# Binder design against a Frankiaceae plasmid stabilization system protein

The binder covers a sheet face on this Frankiaceae plasmid stabilization system protein, where leucine, methionine and valine side chains are bordered by a helix and charged loops.

Target sequence: MRTGPVLAAPTDERRGGMSPRHEVTVAASAERDLQRLPDRTAGEIRRFLGGPLRNDPRRAGTPLSESRSTMWEATGPSWRILYQVDANTLSVRVMVVAHRRHPTSRAS

Starting 84-residue minibinder: PEMVLHYDPEDGFLYLMNEDSEGRVRQVFLTREDLERLGPLSERVIREYEFIERGFRRGELSDEETDRRMKRLIEELIEFRRSR

Every verdict on binding comes from a predicted interface, so structures and outcomes are computed, not measured. Each design mutates the template, the best binder so far. Mutated residues belong to the binder, and their contact partners to the target.

## The sheet face and its neighboring helix

Design 1, Asp11Trp/Arg81Tyr, replaces a loop aspartate salt-bridged to target Arg93 and a helix 3 arginine hydrogen-bonded to the Glu66 backbone. Introducing the pair lowers predicted affinity. No reliable pose emerges, so blaming the loss of these polar contacts is tentative.

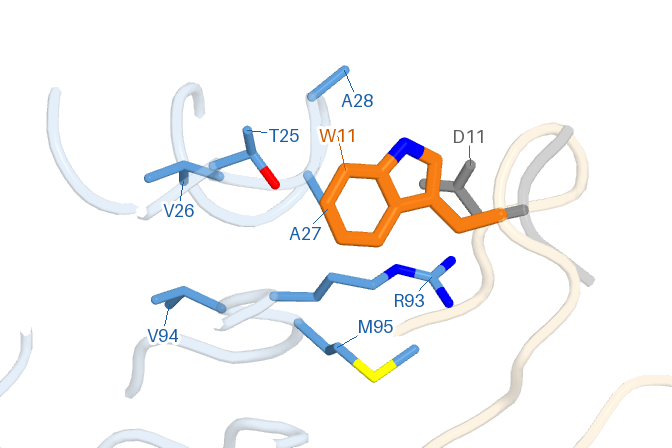
Asp11Trp near target Arg93 and Met95, with the old side chain gray, the new one orange and target residues blue. Here and below, any dashes link polar atoms that lie close in one sampled model; the discussion ignores those that don't recur across predictions.

Design 2, Phe13Gln/Glu19Tyr, alters strand 2, where Phe13 rests on target Met95 and Val96 and Glu19 pairs with Arg80. Incorporating both is expected to reduce affinity sharply. The binder cannot be placed confidently; losing nonpolar cover, the salt bridge or both may be responsible.

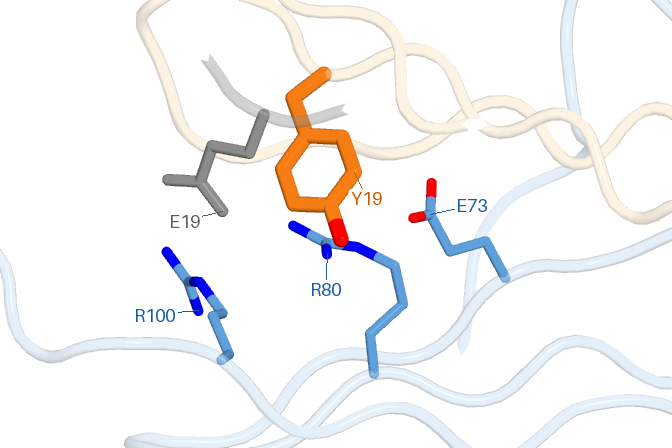
Glu19Tyr, overlaid on the template's pose, near target Glu73 and Arg80.

Design 3 is His6Ile/Gln27Tyr. On strand 1, His6 hydrogen-bonds to target Asp33 and touches Val96; on strand 3, Gln27 grazes Leu64, Glu66, Glu73 and Arg80. With these mutations, the complex is predicted to form less readily. Its geometry is uncertain, but isoleucine cannot replace histidine's hydrogen bond.

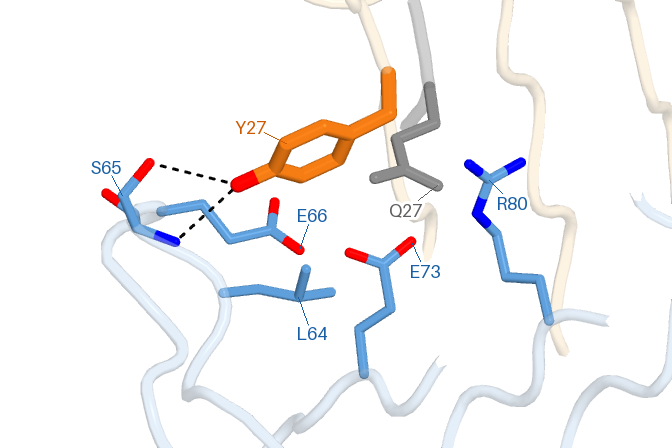
Gln27Tyr beside target Leu64, Glu73 and Arg80.

Design 4, Asp8Glu/Thr31Asn, changes a strand 1 aspartate that brushes target Ala28 and Ser29, and a loop threonine without a steady partner. The computed verdict is a probable gain in affinity. Glu8 lies against Ser29 and forms a salt bridge with Arg32, although binder Phe29 loses contact with Met95. Glutamate's longer reach may help, but neither mutation is tested alone. This becomes the template.

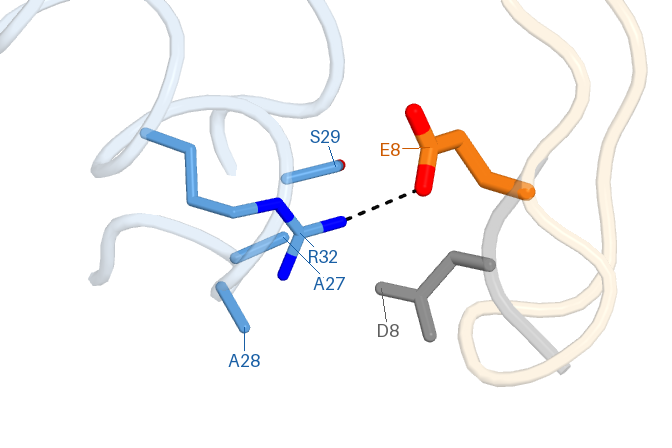
Asp8Glu beside target Ser29 and Arg32.

Design 5 is Val4Glu/Asp11Glu. Val4, on strand 1, just reaches target Ala98, while Asp11 pairs with Arg93. After these mutations, the binder is predicted to bind tighter. Glu4 settles against Ala98, and Glu11 trades Arg93 for hydrogen bonds to the Ala28 and Ser29 backbone and the Ser29 side chain. Binder Arg81 also gains a salt bridge to Glu66. A carboxylate plausibly suits the exposed amides at the start of the target helix, though either mutation could contribute. Both carry forward.

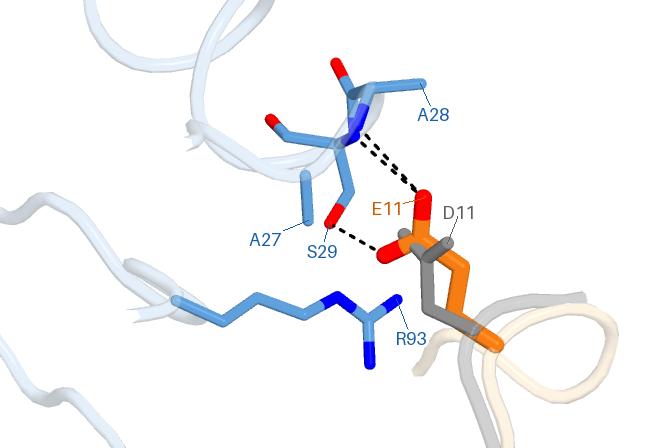
Asp11Glu among target Ala28, Ser29 and Arg93.

## The central strands

Design 6, Phe13Leu/Glu19Ser, replaces the ring on target Met95 and Val96 and a glutamate now only skimming Arg80, Arg101 and Pro103. Its modelled binding falls far below the template's. No dependable pose results, but leucine may cover this patch less well than a flat ring.

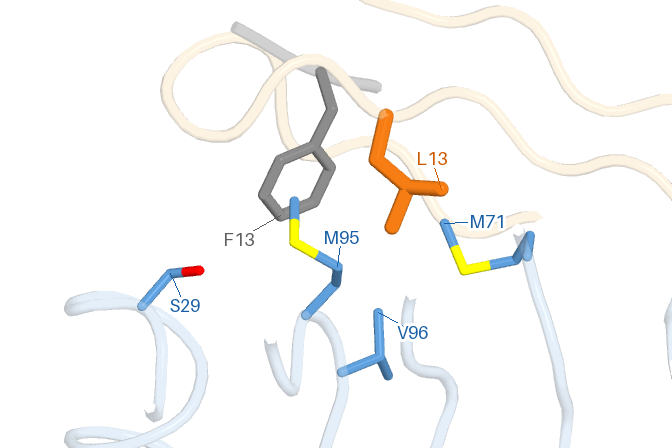
Phe13Leu beside target Met95 and Val96.

Design 7 is Gln27Ile/Ile78Asn. Gln27 now leans on target Leu64 and hydrogen-bonds to Glu73, while Ile78, in helix 3, has no lasting contact. Introducing these mutations greatly lowers predicted affinity. The pose is unresolved; Ile27 cannot make that hydrogen bond, and Asn78 might unsettle the binder's helix.

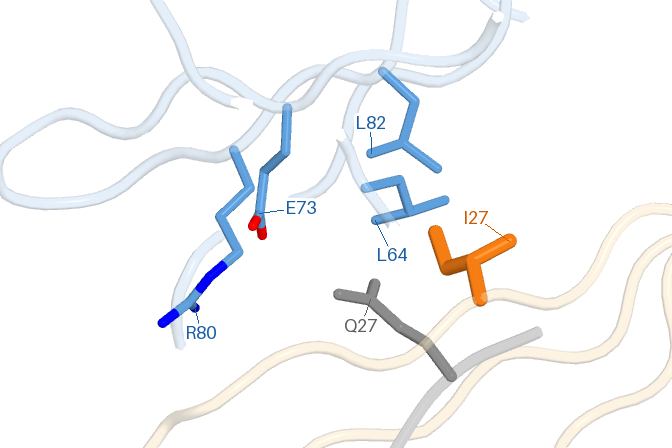
Gln27Ile beside target Leu64 and Glu73.

Design 8, Phe13Leu/Phe29Val, exchanges two rings: Phe13 on target Met95 and Val96, and strand 3's Phe29 on Met71. Incorporating both is expected to reduce affinity substantially. Leu13 keeps only Met95, Val29 meets Leu64 and Met71, the pose shifts, and binder Gln27 no longer rests on Leu64. Smaller side chains probably fill the nonpolar center poorly.

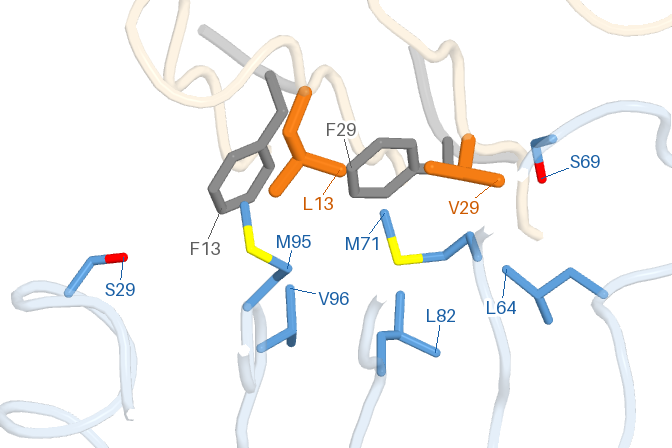
Phe13Leu/Phe29Val with target Leu64, Met71, Met95 and Val96.

## The strands and the flanking loops

Design 9, Glu2Tyr/Ile78Arg, changes the unengaged Ile78 and a strand 1 glutamate that lies along target Arg101 and hydrogen-bonds to its backbone. With these mutations, the complex is predicted to form less readily. Tyr2 stays against Arg101 without the hydrogen bond, Arg78 grazes Glu66, and binder Asp34 gains a salt bridge to Arg68. Losing an acid beside Arg101 may outweigh those additions.

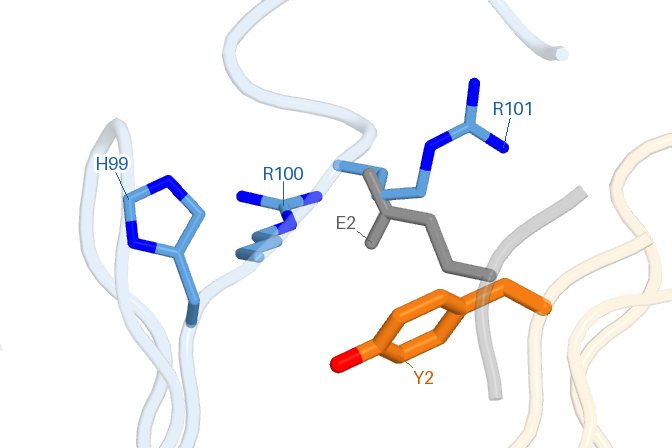
Glu2Tyr near target His99, Arg100 and Arg101.

Design 10, Glu4Tyr/Phe29Glu, replaces the residues resting on target Ala98 and Met71, respectively. The computed verdict is a probable large loss in affinity. In a shifted pose, Tyr4 hydrogen-bonds to Asp33 and touches Val96, while Glu29 hydrogen-bonds to Ser67 and Ser69. Binder Phe13 gains Met71 and Glu19 pairs with Arg80, but Glu8 loses Ser29 and Arg32, and Glu11 loses Ala28. The new contacts seem a poor trade for the ring and the hold on the target helix.

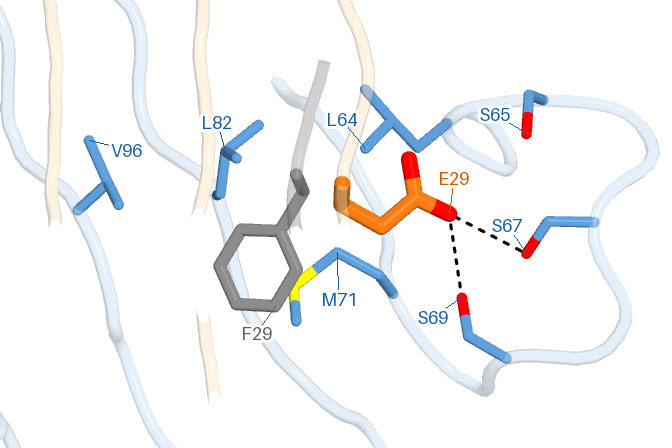
Phe29Glu among target Ser67, Ser69 and Met71.

Design 11, Glu4Lys/Arg81Asp, reverses two charges: Glu4 on target Ala98, and Arg81, salt-bridged to Glu66. After these mutations, the binder is predicted to bind more loosely. Lys4 keeps Ala98, Asp81 contacts Arg68 and hydrogen-bonds to its backbone, and binder Arg84 also reaches Arg68. The lost bridge, or a lysine near an arginine-rich stretch of the target, may explain the drop.

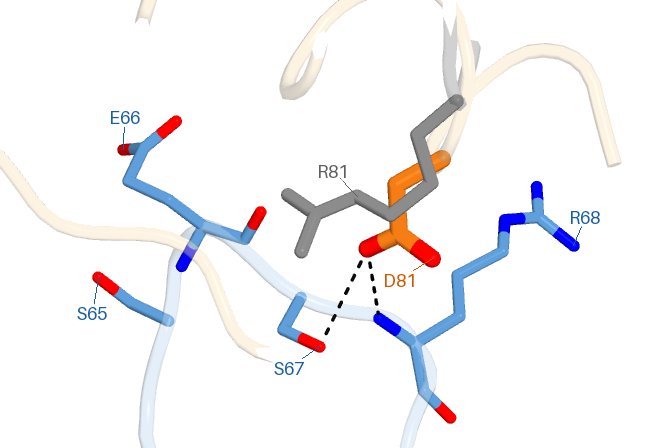
Arg81Asp beside target Glu66 and Arg68.

Design 12, Glu2Arg/Arg81Lys, alters the partners of target Arg101 and Glu66, respectively. This variant underperforms the template in modelled binding. Arg2 touches Pro103 but sits near the like-charged Arg80, Lys81 has no steady contact, and binder Phe56 picks up Arg106. Repulsion and the lost contacts could both contribute.

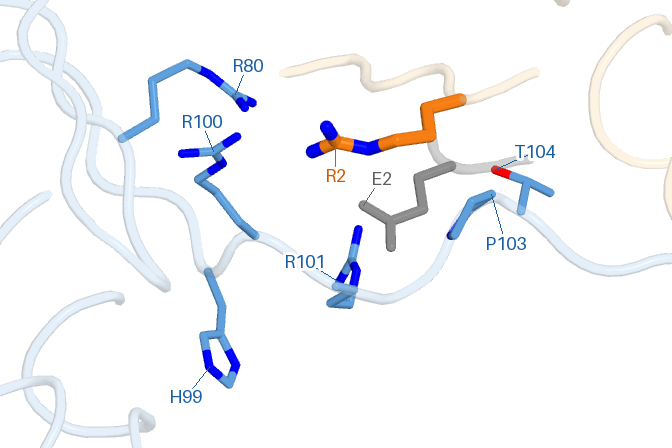
Glu2Arg near target Arg80, Arg101 and Pro103.

Design 13, Ser21Glu/Gln27Glu, changes a loop serine with no stable contact and the glutamine on target Leu64 and Glu73. Introducing both lowers predicted affinity markedly. Glu21 remains unengaged, Glu27 pairs with Arg80, and binder Tyr15 hydrogen-bonds to that arginine, while binder Arg81 loses its Glu66 bridge. Unlike glutamine, charged glutamate cannot donate a hydrogen bond to Glu73 and may repel it.

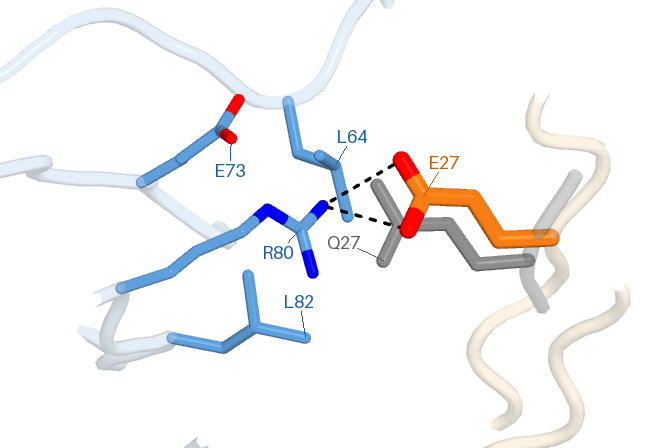
Gln27Glu with target Leu64, Glu73 and Arg80.

Design 14 is Tyr15Asp/Phe29Arg. Tyr15, on strand 2, covers target Leu82 and Val96, and Phe29 covers Met71. Incorporating these mutations is expected to reduce affinity severely. There is no trustworthy pose, but burying charges against this nonpolar surface is probably costly.

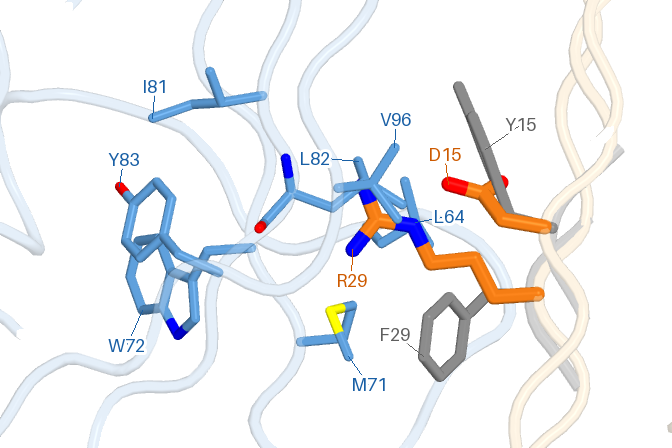
Tyr15Asp/Phe29Arg, overlaid on the template's pose, near target Met71, Leu82 and Val96.

Design 15, Glu11Ser/Tyr15Asn, replaces the glutamate bonded to target Ala28 and Ser29 and the ring on Leu82 and Val96. With these mutations, the complex is predicted to form far less readily. Placement is uncertain; both replacements may be too short to preserve the contacts.

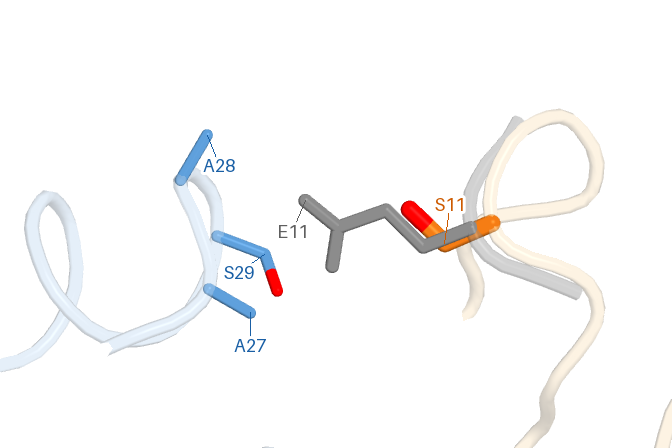
Glu11Ser, overlaid on the template's pose, near target Ala28 and Ser29.

Design 16 is Met17Gln/Gln27Glu. Met17, on strand 2, lightly touches target Arg80, while Gln27 engages Leu64 and Glu73. The computed verdict is a probable steep loss in affinity. Gln17 hydrogen-bonds to Arg101, against which binder Glu2 no longer rests. Binder Glu27 and Tyr15 engage Arg80 as in design 13. Two large losses sharing Gln27Glu cast suspicion on it without isolating it.

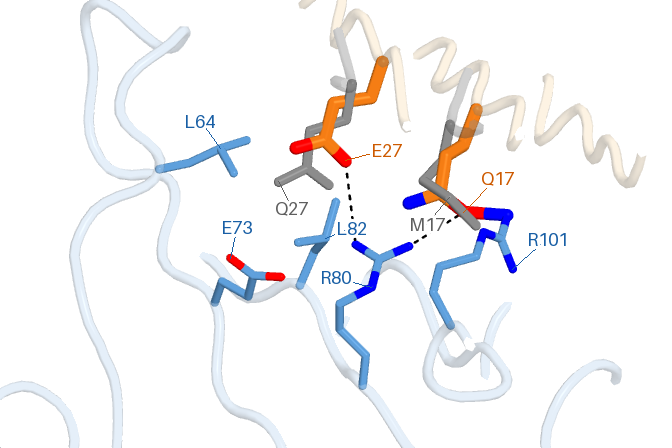
Met17Gln/Gln27Glu with target Glu73, Arg80 and Arg101.

Design 17, Glu4Asp/Arg81Leu, changes the glutamate on target Ala98 and the arginine paired with Glu66. After these mutations, the binder is predicted to bind tighter. Asp4 only brushes Ala98, but Leu81 lies along Glu66, Ser67 and Arg68. Binder Val28 now touches Glu66, Phe29 makes a backbone-to-backbone hydrogen bond with it, and Asn31 hydrogen-bonds to Ser69. Closer seating of this target loop may repay the lost salt bridge, though the mutations are not separated. Both are kept.

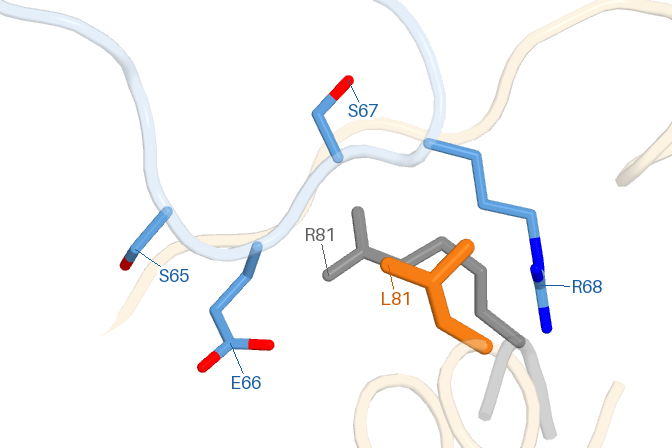
Arg81Leu beside target Glu66, Ser67 and Arg68.

## The whole interface

Design 17 is the best overall, with a confidently modelled interface and predicted binding far better than the start's. It carries Val4Asp/Asp8Glu/Asp11Glu/Thr31Asn/Arg81Leu.

Its sequence: PEMDLHYEPEEGFLYLMNEDSEGRVRQVFLNREDLERLGPLSERVIREYEFIERGFRRGELSDEETDRRMKRLIEELIEFLRSR

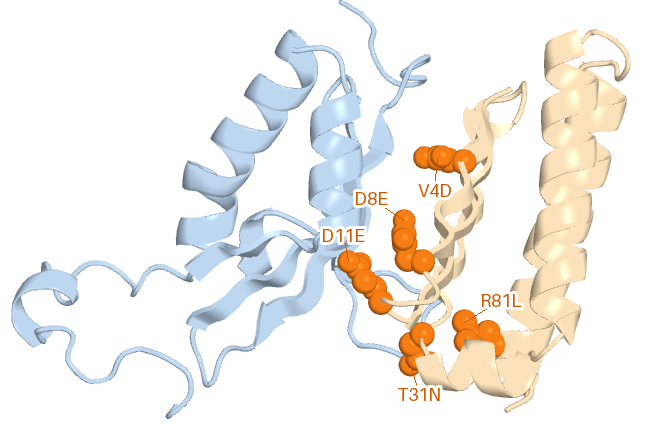
The final complex, with the target pale blue, the binder pale orange and side chains that differ from the start as orange spheres.

The predictions favor an aromatic center on the binder: Phe13 on target Met95 and Val96, Tyr15 on Leu82 and Val96, and Phe29 on Met71. Around it, they favor hydrogen-bond donors facing target acids, with His6 at Asp33 and a neutral Gln27 at Glu73. Glutamates suit binder position 2 beside Arg101, position 8 beside Arg32, and position 11 at the start of the target helix. An acid at position 4 accompanies gains. Along the target loop from Glu66 to Ser69, the best model uses Val28, Ile78 and Leu81 for packing, Asn31 for a hydrogen bond, and Asp34 and Arg82 for salt bridges to Arg68 and Glu66.

Because mutations come in pairs, these preferences remain inferences. The predictions argue against shrinking or charging the central rings, placing an acid opposite target Glu73, putting a positive charge at binder position 2 or 4, and trading well-fitted contacts for a new salt bridge.